# Changing an antibody Fv against an IPExxxVDY family protein

The target, an IPExxxVDY family protein from a Flavobacteriales bacterium: MYTLPLKKYKSLQLEADIELDIITIHAQIPPHFMAWCLDDTFSSIFVRQPELFSVSLPKDTESNHVEYYWNDVELSGQMWLIENKGDKGFLYAPKPRPDFWILMKNMEERVELENWIKKIQSISTVQTAYIFPKSKHGKLFWLKALSHL

The starting antibody Fv: VH: DVQLQESGPSLVKPSQTLSLTCSVTGDTISNKAWSWIRKFPGNRLEYMGYVISSARLYYNPSLKSRISITRDTSKNQYYLDLNSVTTEDTATYYCANILRNYWGQGTLVTVSA VL: DIVLTQSPATLSVTPGNSVSLSCRASQSVNKLLHWYQQKSHESPRLLIKYASTLESGIPSRFRGRGRGTRFRLSINSVETEDFGMYFCQQLYSEPYTFGGGTKLEIK

Structure prediction before any mutation:
């Protein structure tokens, strides 16, 4: 068993806590095209999930969002690509609103997140991308609803 | 330099299967989208579909169940199979990667008795 | 399917003059539209990607503009090498359809 170096990776957490690295993307493109661009850039295989990602928004509104998933068996890592806008609202409503979320779990052979951001920002249809701060992960009530967790 | 080259028969009889190969040199085909596009007489272009992997592919509904696009990463090739062809399938066939702007030279396939 | 309507079907121009080609989409494709030139017996040559970005190696006399449903390709001071077919392609929704083309020919 090999543990991750501490640099860009977080300490392993108990099963009661979710420890993710989170990237937001600003790009006015459809989800399948975003997945295309990411696959081309990172040699990933983001697969559209047959069921939409369903979350309860305020005022008892259930919203359905497009979700892609990649299980990188070589690295034992998982990644999700989720559309921020759903049929009834946004996963994250405050402006500036991202268009997409990338969520990463157990990325043991990580390229630094800074390198990932640079590569995403170099995609011609992407306006920008940011690391979403760990201190704000608690504001993402919908993280517990991720598939395959 | 990246090169794409179509190969296969130039003449196919109606009801047979049209099978084409795209050979890619200068880049690996793994986890990139590889397309087939055809141009009919009269300059009409049709997007046929793509393959990325067995889990990520797309076929134009206009081709119904007749089309299959597959790949062989060990040979760095991907393939088009079009079943039950008719004379209306006569066209120049191109392999392409649209995001990377890679195009083959095209190969004319004539379907006639 | 998103239909792309190109106009005019044929455009006759004297070399040295400027022209503008139109591509109209049946629904918004945002900026996900490419412009190609195709000469006889050649593969399509990408000129403009994502509505307005000039492809590397393409002369600056080519310019694209538009967003949504209306797009234009302009050619300033047409040269003899510019004659041929021009196609738009949308990348917003599968299938990634092409327009019917505009033939640019010598007047």
């Amino acid at each position: 068993m090999y543990t991750l170096p501490l640099k860009k990776y977080k300490s392993l957490q108990l099963e009661a806590d979710i420890e993710l690295d989170i990237i937001t993307i600003h790009a006015q493109i459809p989800p399948h095209f975003m997945a295309w661009c990411l696959d081309d850039t990172f040699s990933s295989i983001f697969v559209r999930q047959p069921e939409l990602f369903s979350v309860s928004l305020p005022k008892d509104t259930e919203s359905n969002h497009v979700e892609y998933y990649w299980n990188d068996v070589e690295l034992s890592g998982q990644m999700w690509l989720i559309e921020n806008k759903g049929d009834k609202g946004f996963l994250y409503a405050p402006k500036p609103r991202p268009d997409f979320w990338i969520l990463m779990k157990n990325m043991e052979e990580r390229v630094e997140l800074e390198n990932w951001i640079k590569k995403i920002q170099s995609i011609s249809t992407v306006q920008t991308a940011y690391i979403f701060p760990k201190s704000k992960h608690g504001k993402l009530f919908w993280l517990k609803a991720l598939s395959h967790l | 330099d990246v090169q794409l080259q179509e190969s296969g028969p130039s003449l196919v009889k109606p009801s047979q299967t049209l099978s084409l190969t795209c050979s890619v040199t200068g880049d690996t085909i793994s986890n990139k989208a590889w397309s087939w596009i055809r141009k009919f007489p009269g300059n009409r272009l049709e997007y046929m579909g793509y393959v990325i992997s067995s889990a990520r592919l797309y076929y134009n509904p206009s081709l119904k169940s007749r089309i299959s696009i597959t790949r062989d990463t060990s040979k760095n090739q991907y393939y088009l199979d079009l079943n039950s062809v008719t004379t209306e399938d006569t066209a120049t066939y191109y392999c392409a990667n649209i995001l990377r702007n890679y195009w083959g030279q095209g190969t004319l396939v004539t379907v006639s008795a | 399917d998103i239909v792309l309507t190109q106009s005019p079907a044929t455009l006759s121009v004297t070399p040295g003059n400027s022209v503008s080609l139109s591509c109209r989409a049946s629904q918004s494709v945002n900026k996900l539209l490419h412009w190609y030139q195709q000469k006889s017996h050649e593969s399509p040559r990408l000129l403009i990607k994502y509505a307005s970005t000039l492809e590397s190696g393409i002369p600056s006399r080519f310019r694209g503009r538009g967003r949504g449903t209306r797009f234009r390709l302009s050619i300033n001071s047409v040269e003899t090498e510019d004659f041929g077919m021009y196609f738009c392609q949308q990348l917003y929704s599968e299938p990634y359809t092409f327009g019917g083309g505009t033939k640019l020919e010598i007047k």

The site centres on the target's helical residues His32, Phe33, Trp36, Asp39 and Asp40, bordered by loops carrying Gln28 to Pro30, Ser43 to Val47, Ser124 and Thr125. Antibody residues take the prefix H: (heavy chain) or L: (light chain) and are numbered sequentially along each chain; target residues have no prefix.

All structures and binding outcomes here come from computation, not from experiments. Each variant is compared with the parent sequence, the best design up to that point.

## H:Asn31Ser/L:Tyr96Pro

Q: H:Asn31 in CDR-H1 hydrogen-bonds to the Ser43 backbone and touches Ile45. L:Tyr96 in CDR-L3 hydrogen-bonds to His32 and lies against Trp36. What happens with serine and proline, respectively?

A: The variant comes out ahead in the prediction and becomes the parent sequence. Serine keeps the backbone bond but leaves Ile45, proline makes no lasting contact, and L:Glu94 now meets His32. Proline may favorably reshape its loop, though neither change can be credited alone.

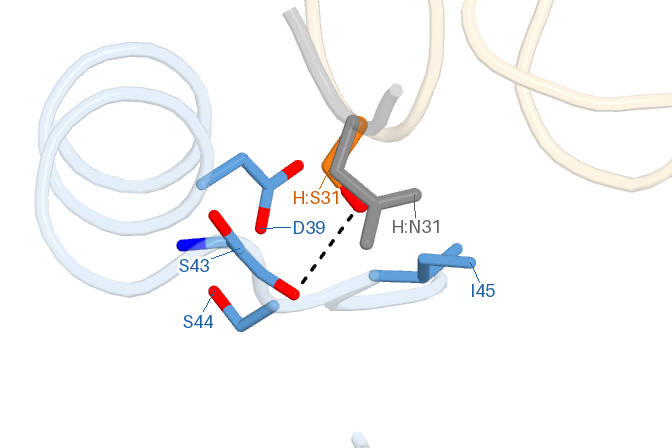
H:Asn31Ser near Ser43 and Ile45, with the old side chain gray, the new one orange and target residues blue. Throughout, dashed lines are the polar contacts of just the one model drawn; the discussion ignores those that don't recur across predictions.

## L:Tyr50Arg/L:Leu91Tyr

Q: L:Tyr50 in CDR-L2 rests against Phe33 and Thr125, and L:Leu91 in CDR-L3 also touches Phe33. How do arginine and tyrosine fare?

A: They come out far behind in the prediction, with no reliable placement on the target. A charge or extra bulk may disturb the nonpolar surroundings of Phe33.

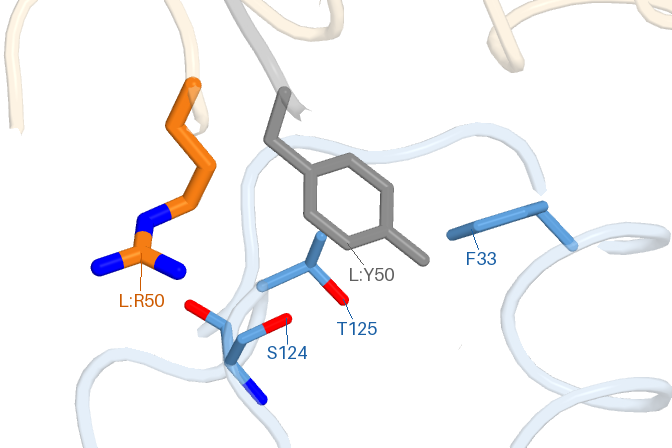
L:Tyr50Arg beside Phe33, Ser124 and Thr125.

## H:Ala33Ile/H:Ser53Trp

Q: H:Ala33 in CDR-H1 just grazes Trp36, while H:Ser53 in CDR-H2 touches Ile45. What do larger hydrophobic side chains do here?

A: The prediction puts the variant about level, so the parent sequence stays. Isoleucine sits against Trp36 and tryptophan against Ile45, but H:Ser31 loses its bond to Ser43. The gain and loss may cancel.

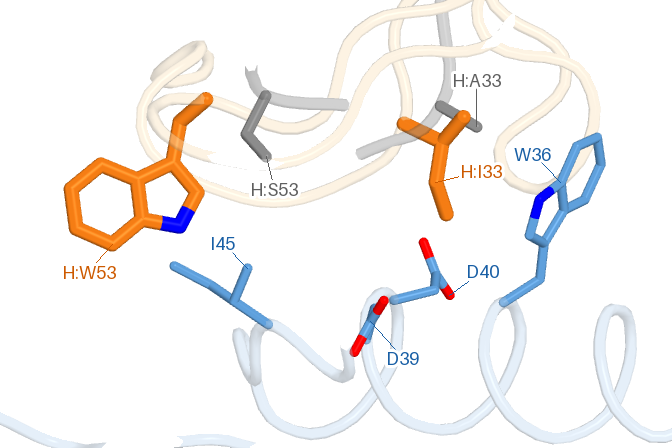
H:Ala33Ile/H:Ser53Trp with Trp36 and Ile45.

## L:Tyr50Arg/L:Glu94Gln

Q: L:Tyr50 touches Phe33 and Thr125, and L:Glu94 in CDR-L3 touches His32. What if the first becomes arginine and the second a neutral glutamine?

A: This pair lands far behind in the prediction, and its binding position is uncertain. Both variants containing L:Tyr50Arg fare alike, suggesting that arginine poorly replaces the ring beside Phe33, although that change is not tested alone.

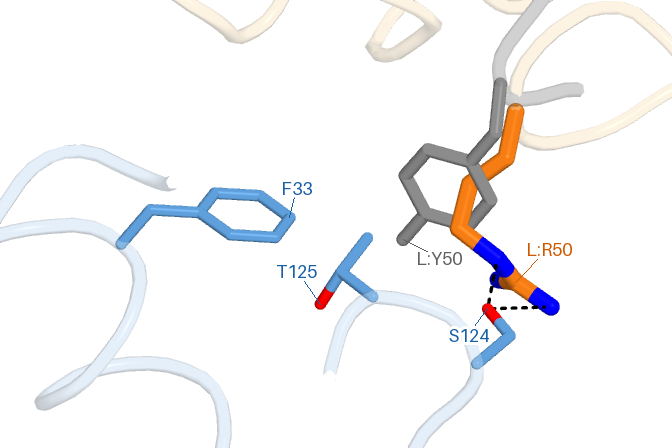
L:Tyr50Arg with target residues Phe33, Ser124 and Thr125.

## L:Leu32Arg/L:Tyr92Ser

Q: L:Leu32 in CDR-L1 nestles against Ile29 and Phe33, and L:Tyr92 in CDR-L3 lies on Pro30. What follows from arginine and serine?

A: The variant falls far behind in the prediction and yields no trustworthy complex. Both changes put polar groups at a hydrophobic patch, so either could be responsible.

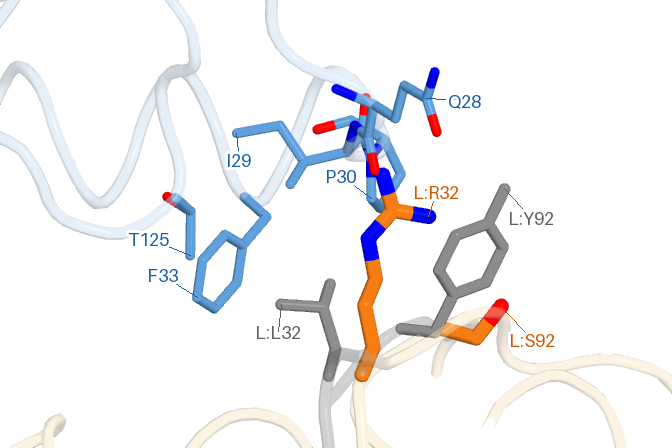
L:Leu32Arg/L:Tyr92Ser overlaid on the parent's pose, near Ile29, Pro30 and Phe33.

## H:Ser31His

Q: H:Ser31 contacts Ser43 and hydrogen-bonds to its backbone. How does histidine compare?

A: It comes out roughly even in the prediction, and serine is retained. Histidine keeps the bond and also reaches Ile45, a contact that apparently adds little.

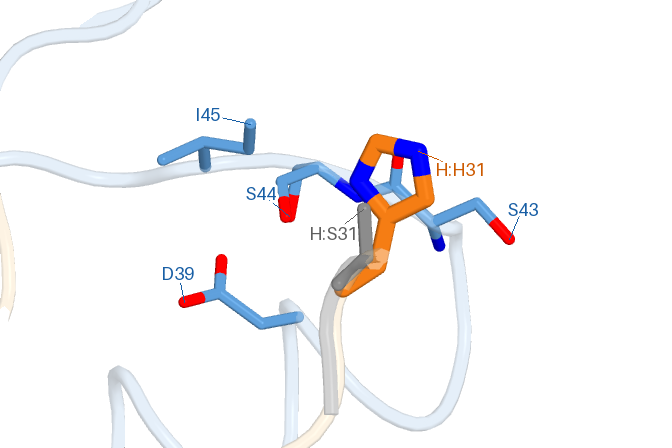
H:Ser31His beside Ser43 and Ile45.

## H:Leu99Asp/L:Asn30Asp

Q: H:Leu99 in CDR-H3 sits among Phe33, Trp36 and Asp40, and L:Asn30 in CDR-L1 hydrogen-bonds to Gln28. What if both become aspartate?

A: The prediction leaves this variant far behind, without a dependable binding geometry. A carboxylate between aromatic rings and close to Asp40 would probably be costly to bury, though L:Asn30Asp may contribute too.

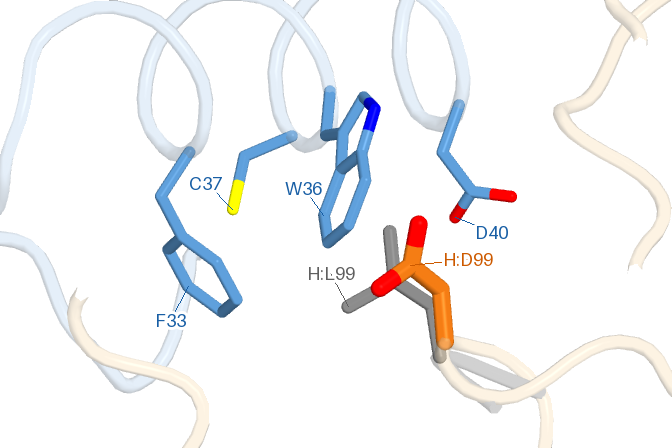
H:Leu99Asp superimposed on the parent's pose, with Phe33, Trp36 and Asp40.

## L:Tyr92Trp

Q: L:Tyr92 lies on Pro30. What does the larger ring system of tryptophan do?

A: Tryptophan comes out ahead in the prediction and is carried forward. It touches Gln28 and Ile29 as well as Pro30, so the gain probably comes from a broader flat surface covering more of this target loop.

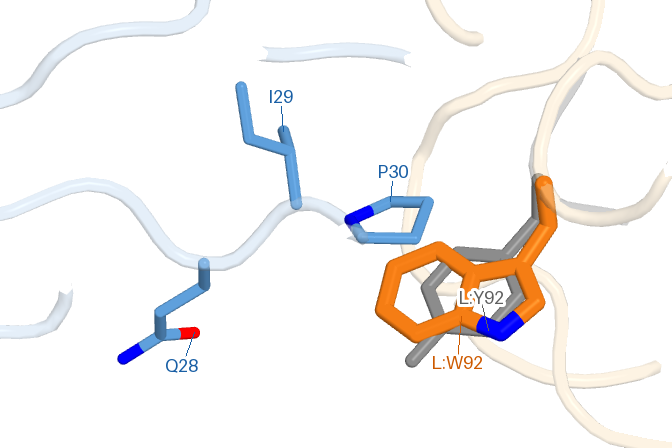
L:Tyr92Trp alongside Gln28, Ile29 and Pro30.

## L:Lys31Gln/L:Pro95Asn

Q: Neither L:Lys31 in CDR-L1 nor L:Pro95 in CDR-L3 consistently touches the target. What happens with glutamine and asparagine?

A: The pair moves ahead in the prediction and joins the parent sequence. Neither new residue holds a target contact, so contacts do not explain the gain. An indirect effect of charge or loop flexibility is possible.

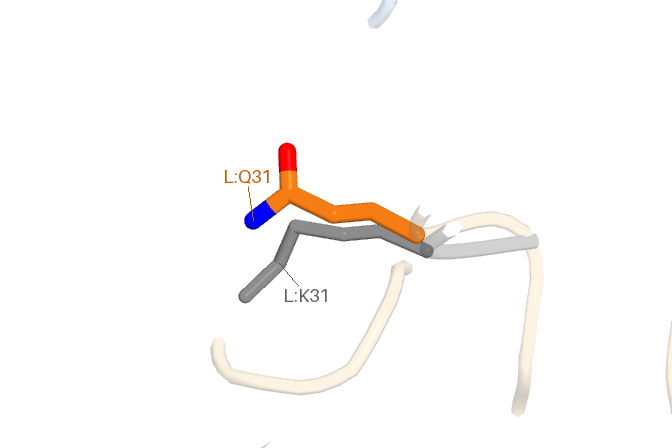
L:Lys31Gln, with no target residue near enough to show.

## L:Leu32Pro

Q: L:Leu32 now touches Ile29, Pro30 and Phe33. How does proline fare in its place?

A: Proline ends up far behind in the prediction. It keeps only Phe33, and the heavy chain loses the H:Ser31 bond to Ser43, the H:Ala33 contact with Trp36 and the H:Arg56 salt bridge to Asp39, although H:Ser53 gains a hydrogen bond to Asp39. Proline's shorter reach or constrained backbone may shift the whole Fv.

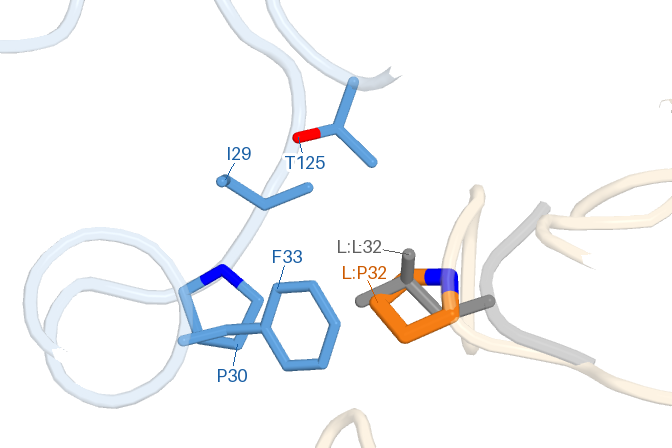
L:Leu32Pro near Ile29, Pro30 and Phe33.

## H:Tyr50Asn/H:Ile98Leu

Q: H:Tyr50 in CDR-H2 leans on Trp36, while H:Ile98 in CDR-H3 has no regular target partner. What comes of asparagine and leucine?

A: The result is a near tie in the prediction, and neither change is kept. Asparagine only brushes Trp36, leucine makes no persistent contact, and H:Arg56 settles against Phe46 and Val47. Those added contacts may offset the missing ring.

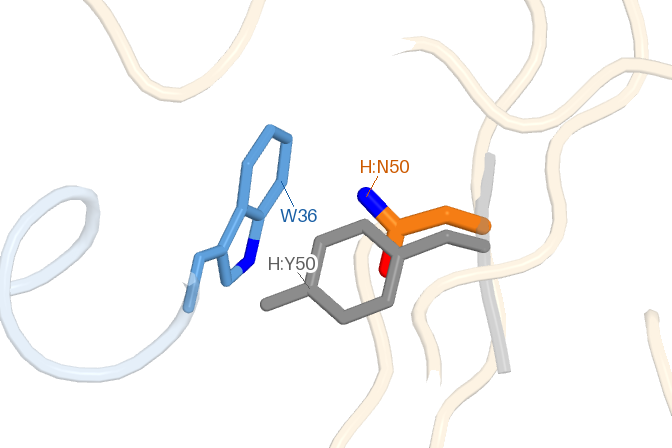
H:Tyr50Asn next to Trp36.

## L:Trp92Ile/L:Glu94Tyr

Q: L:Trp92 covers Ile29 and Pro30 and hydrogen-bonds through its backbone to His32, which L:Glu94 also touches. What if they become isoleucine and tyrosine?

A: The variant comes out far behind in the prediction. Isoleucine keeps Pro30 and the backbone bond but loses Ile29. Tyrosine touches His32 and hydrogen-bonds to Arg48, while H:Ser31 loses its Ser43 bond. Reduced coverage of the target loop may outweigh the new bond, but the two changes cannot be separated.

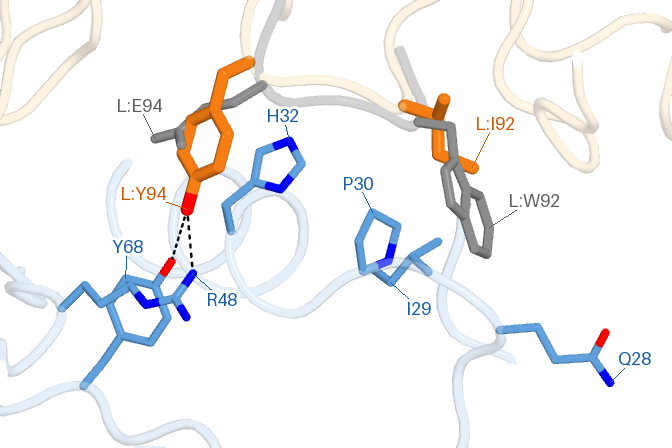
L:Trp92Ile/L:Glu94Tyr with Ile29, Pro30, His32 and Arg48.

## H:Tyr50Leu/L:Glu94Ser

Q: H:Tyr50 contacts Trp36, and L:Glu94 contacts His32. How do the smaller leucine and serine compare?

A: They come out behind in the prediction. Both touch Trp36, as do H:Ile52 and H:Tyr58, and H:Ser53 hydrogen-bonds to Asp39. However, serine leaves His32, H:Ala33 leaves Trp36, and the H:Ser31 hydrogen bond and H:Arg56 salt bridge disappear. The rearrangement around Trp36 seems not to repay these losses.

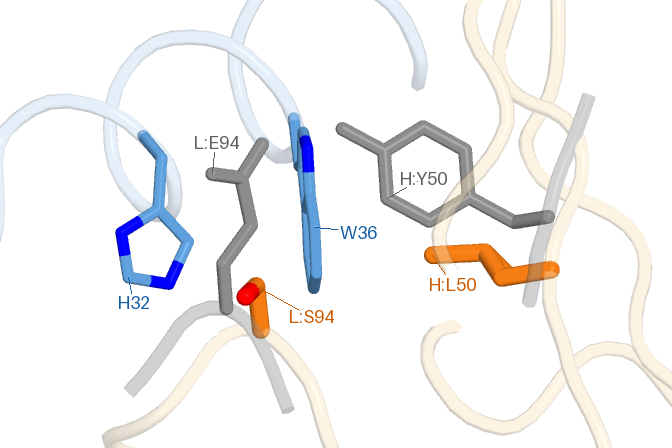
H:Tyr50Leu/L:Glu94Ser near His32 and Trp36.

## L:Leu32Ala/L:Tyr50Gln

Q: L:Leu32 meets Ile29, Pro30 and Phe33, and L:Tyr50 meets Phe33, Ser124 and Thr125. What do alanine and glutamine do?

A: In the prediction they drop far behind, and no convincing complex emerges. Each removes nonpolar surface beside Phe33, which probably undermines this part of the interface.

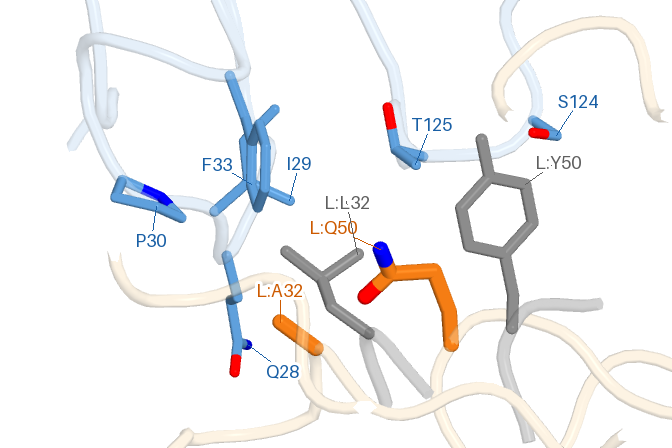
L:Leu32Ala/L:Tyr50Gln with Ile29, Pro30, Phe33, Ser124 and Thr125.

## The resulting design and what the target wants

The best design overall: VH: DVQLQESGPSLVKPSQTLSLTCSVTGDTISSKAWSWIRKFPGNRLEYMGYVISSARLYYNPSLKSRISITRDTSKNQYYLDLNSVTTEDTATYYCANILRNYWGQGTLVTVSA VL: DIVLTQSPATLSVTPGNSVSLSCRASQSVNQLLHWYQQKSHESPRLLIKYASTLESGIPSRFRGRGRGTRFRLSINSVETEDFGMYFCQQLWSENPTFGGGTKLEIK

It carries H:Asn31Ser/L:Lys31Gln/L:Tyr92Trp/L:Pro95Asn/L:Tyr96Pro and comes out far ahead of the start in the prediction, with a confidently modelled interface.

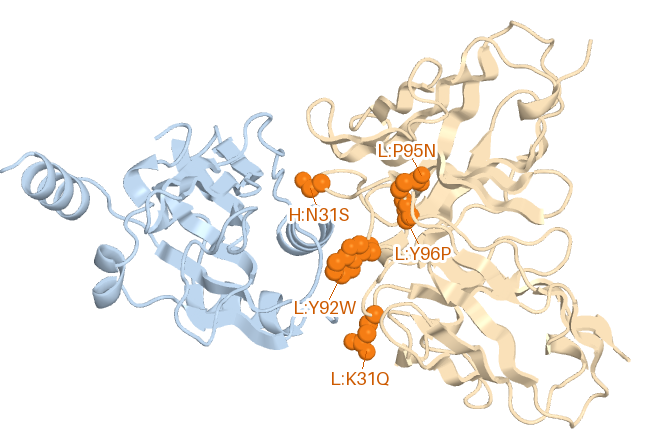
The whole final complex, with the target pale blue, the binder pale orange and side chains that differ from the start as orange spheres.

The predictions favor hydrophobic and aromatic side chains around Phe33, supplied by L:Leu32, L:Tyr50, L:Leu91 and H:Leu99, and a broad ring, L:Trp92, over Ile29 and Pro30. Polar contacts border this core: H:Arg56 and H:Arg100 form salt bridges with Asp39 and Asp40, H:Ser31 hydrogen-bonds to Ser43, and L:Asn30 and the framework residue L:Arg67 hydrogen-bond to Gln28.

There is some latitude at H:Ser31, H:Ala33, H:Tyr50 and H:Ser53, where certain variants come out level. L:Glu94 seems worth keeping against His32, though it is only replaced alongside other changes. Above all, the predictions argue against proline in place of L:Leu32 and, on the evidence of paired changes, against adding charge or removing nonpolar surface around Ile29, Pro30 and Phe33.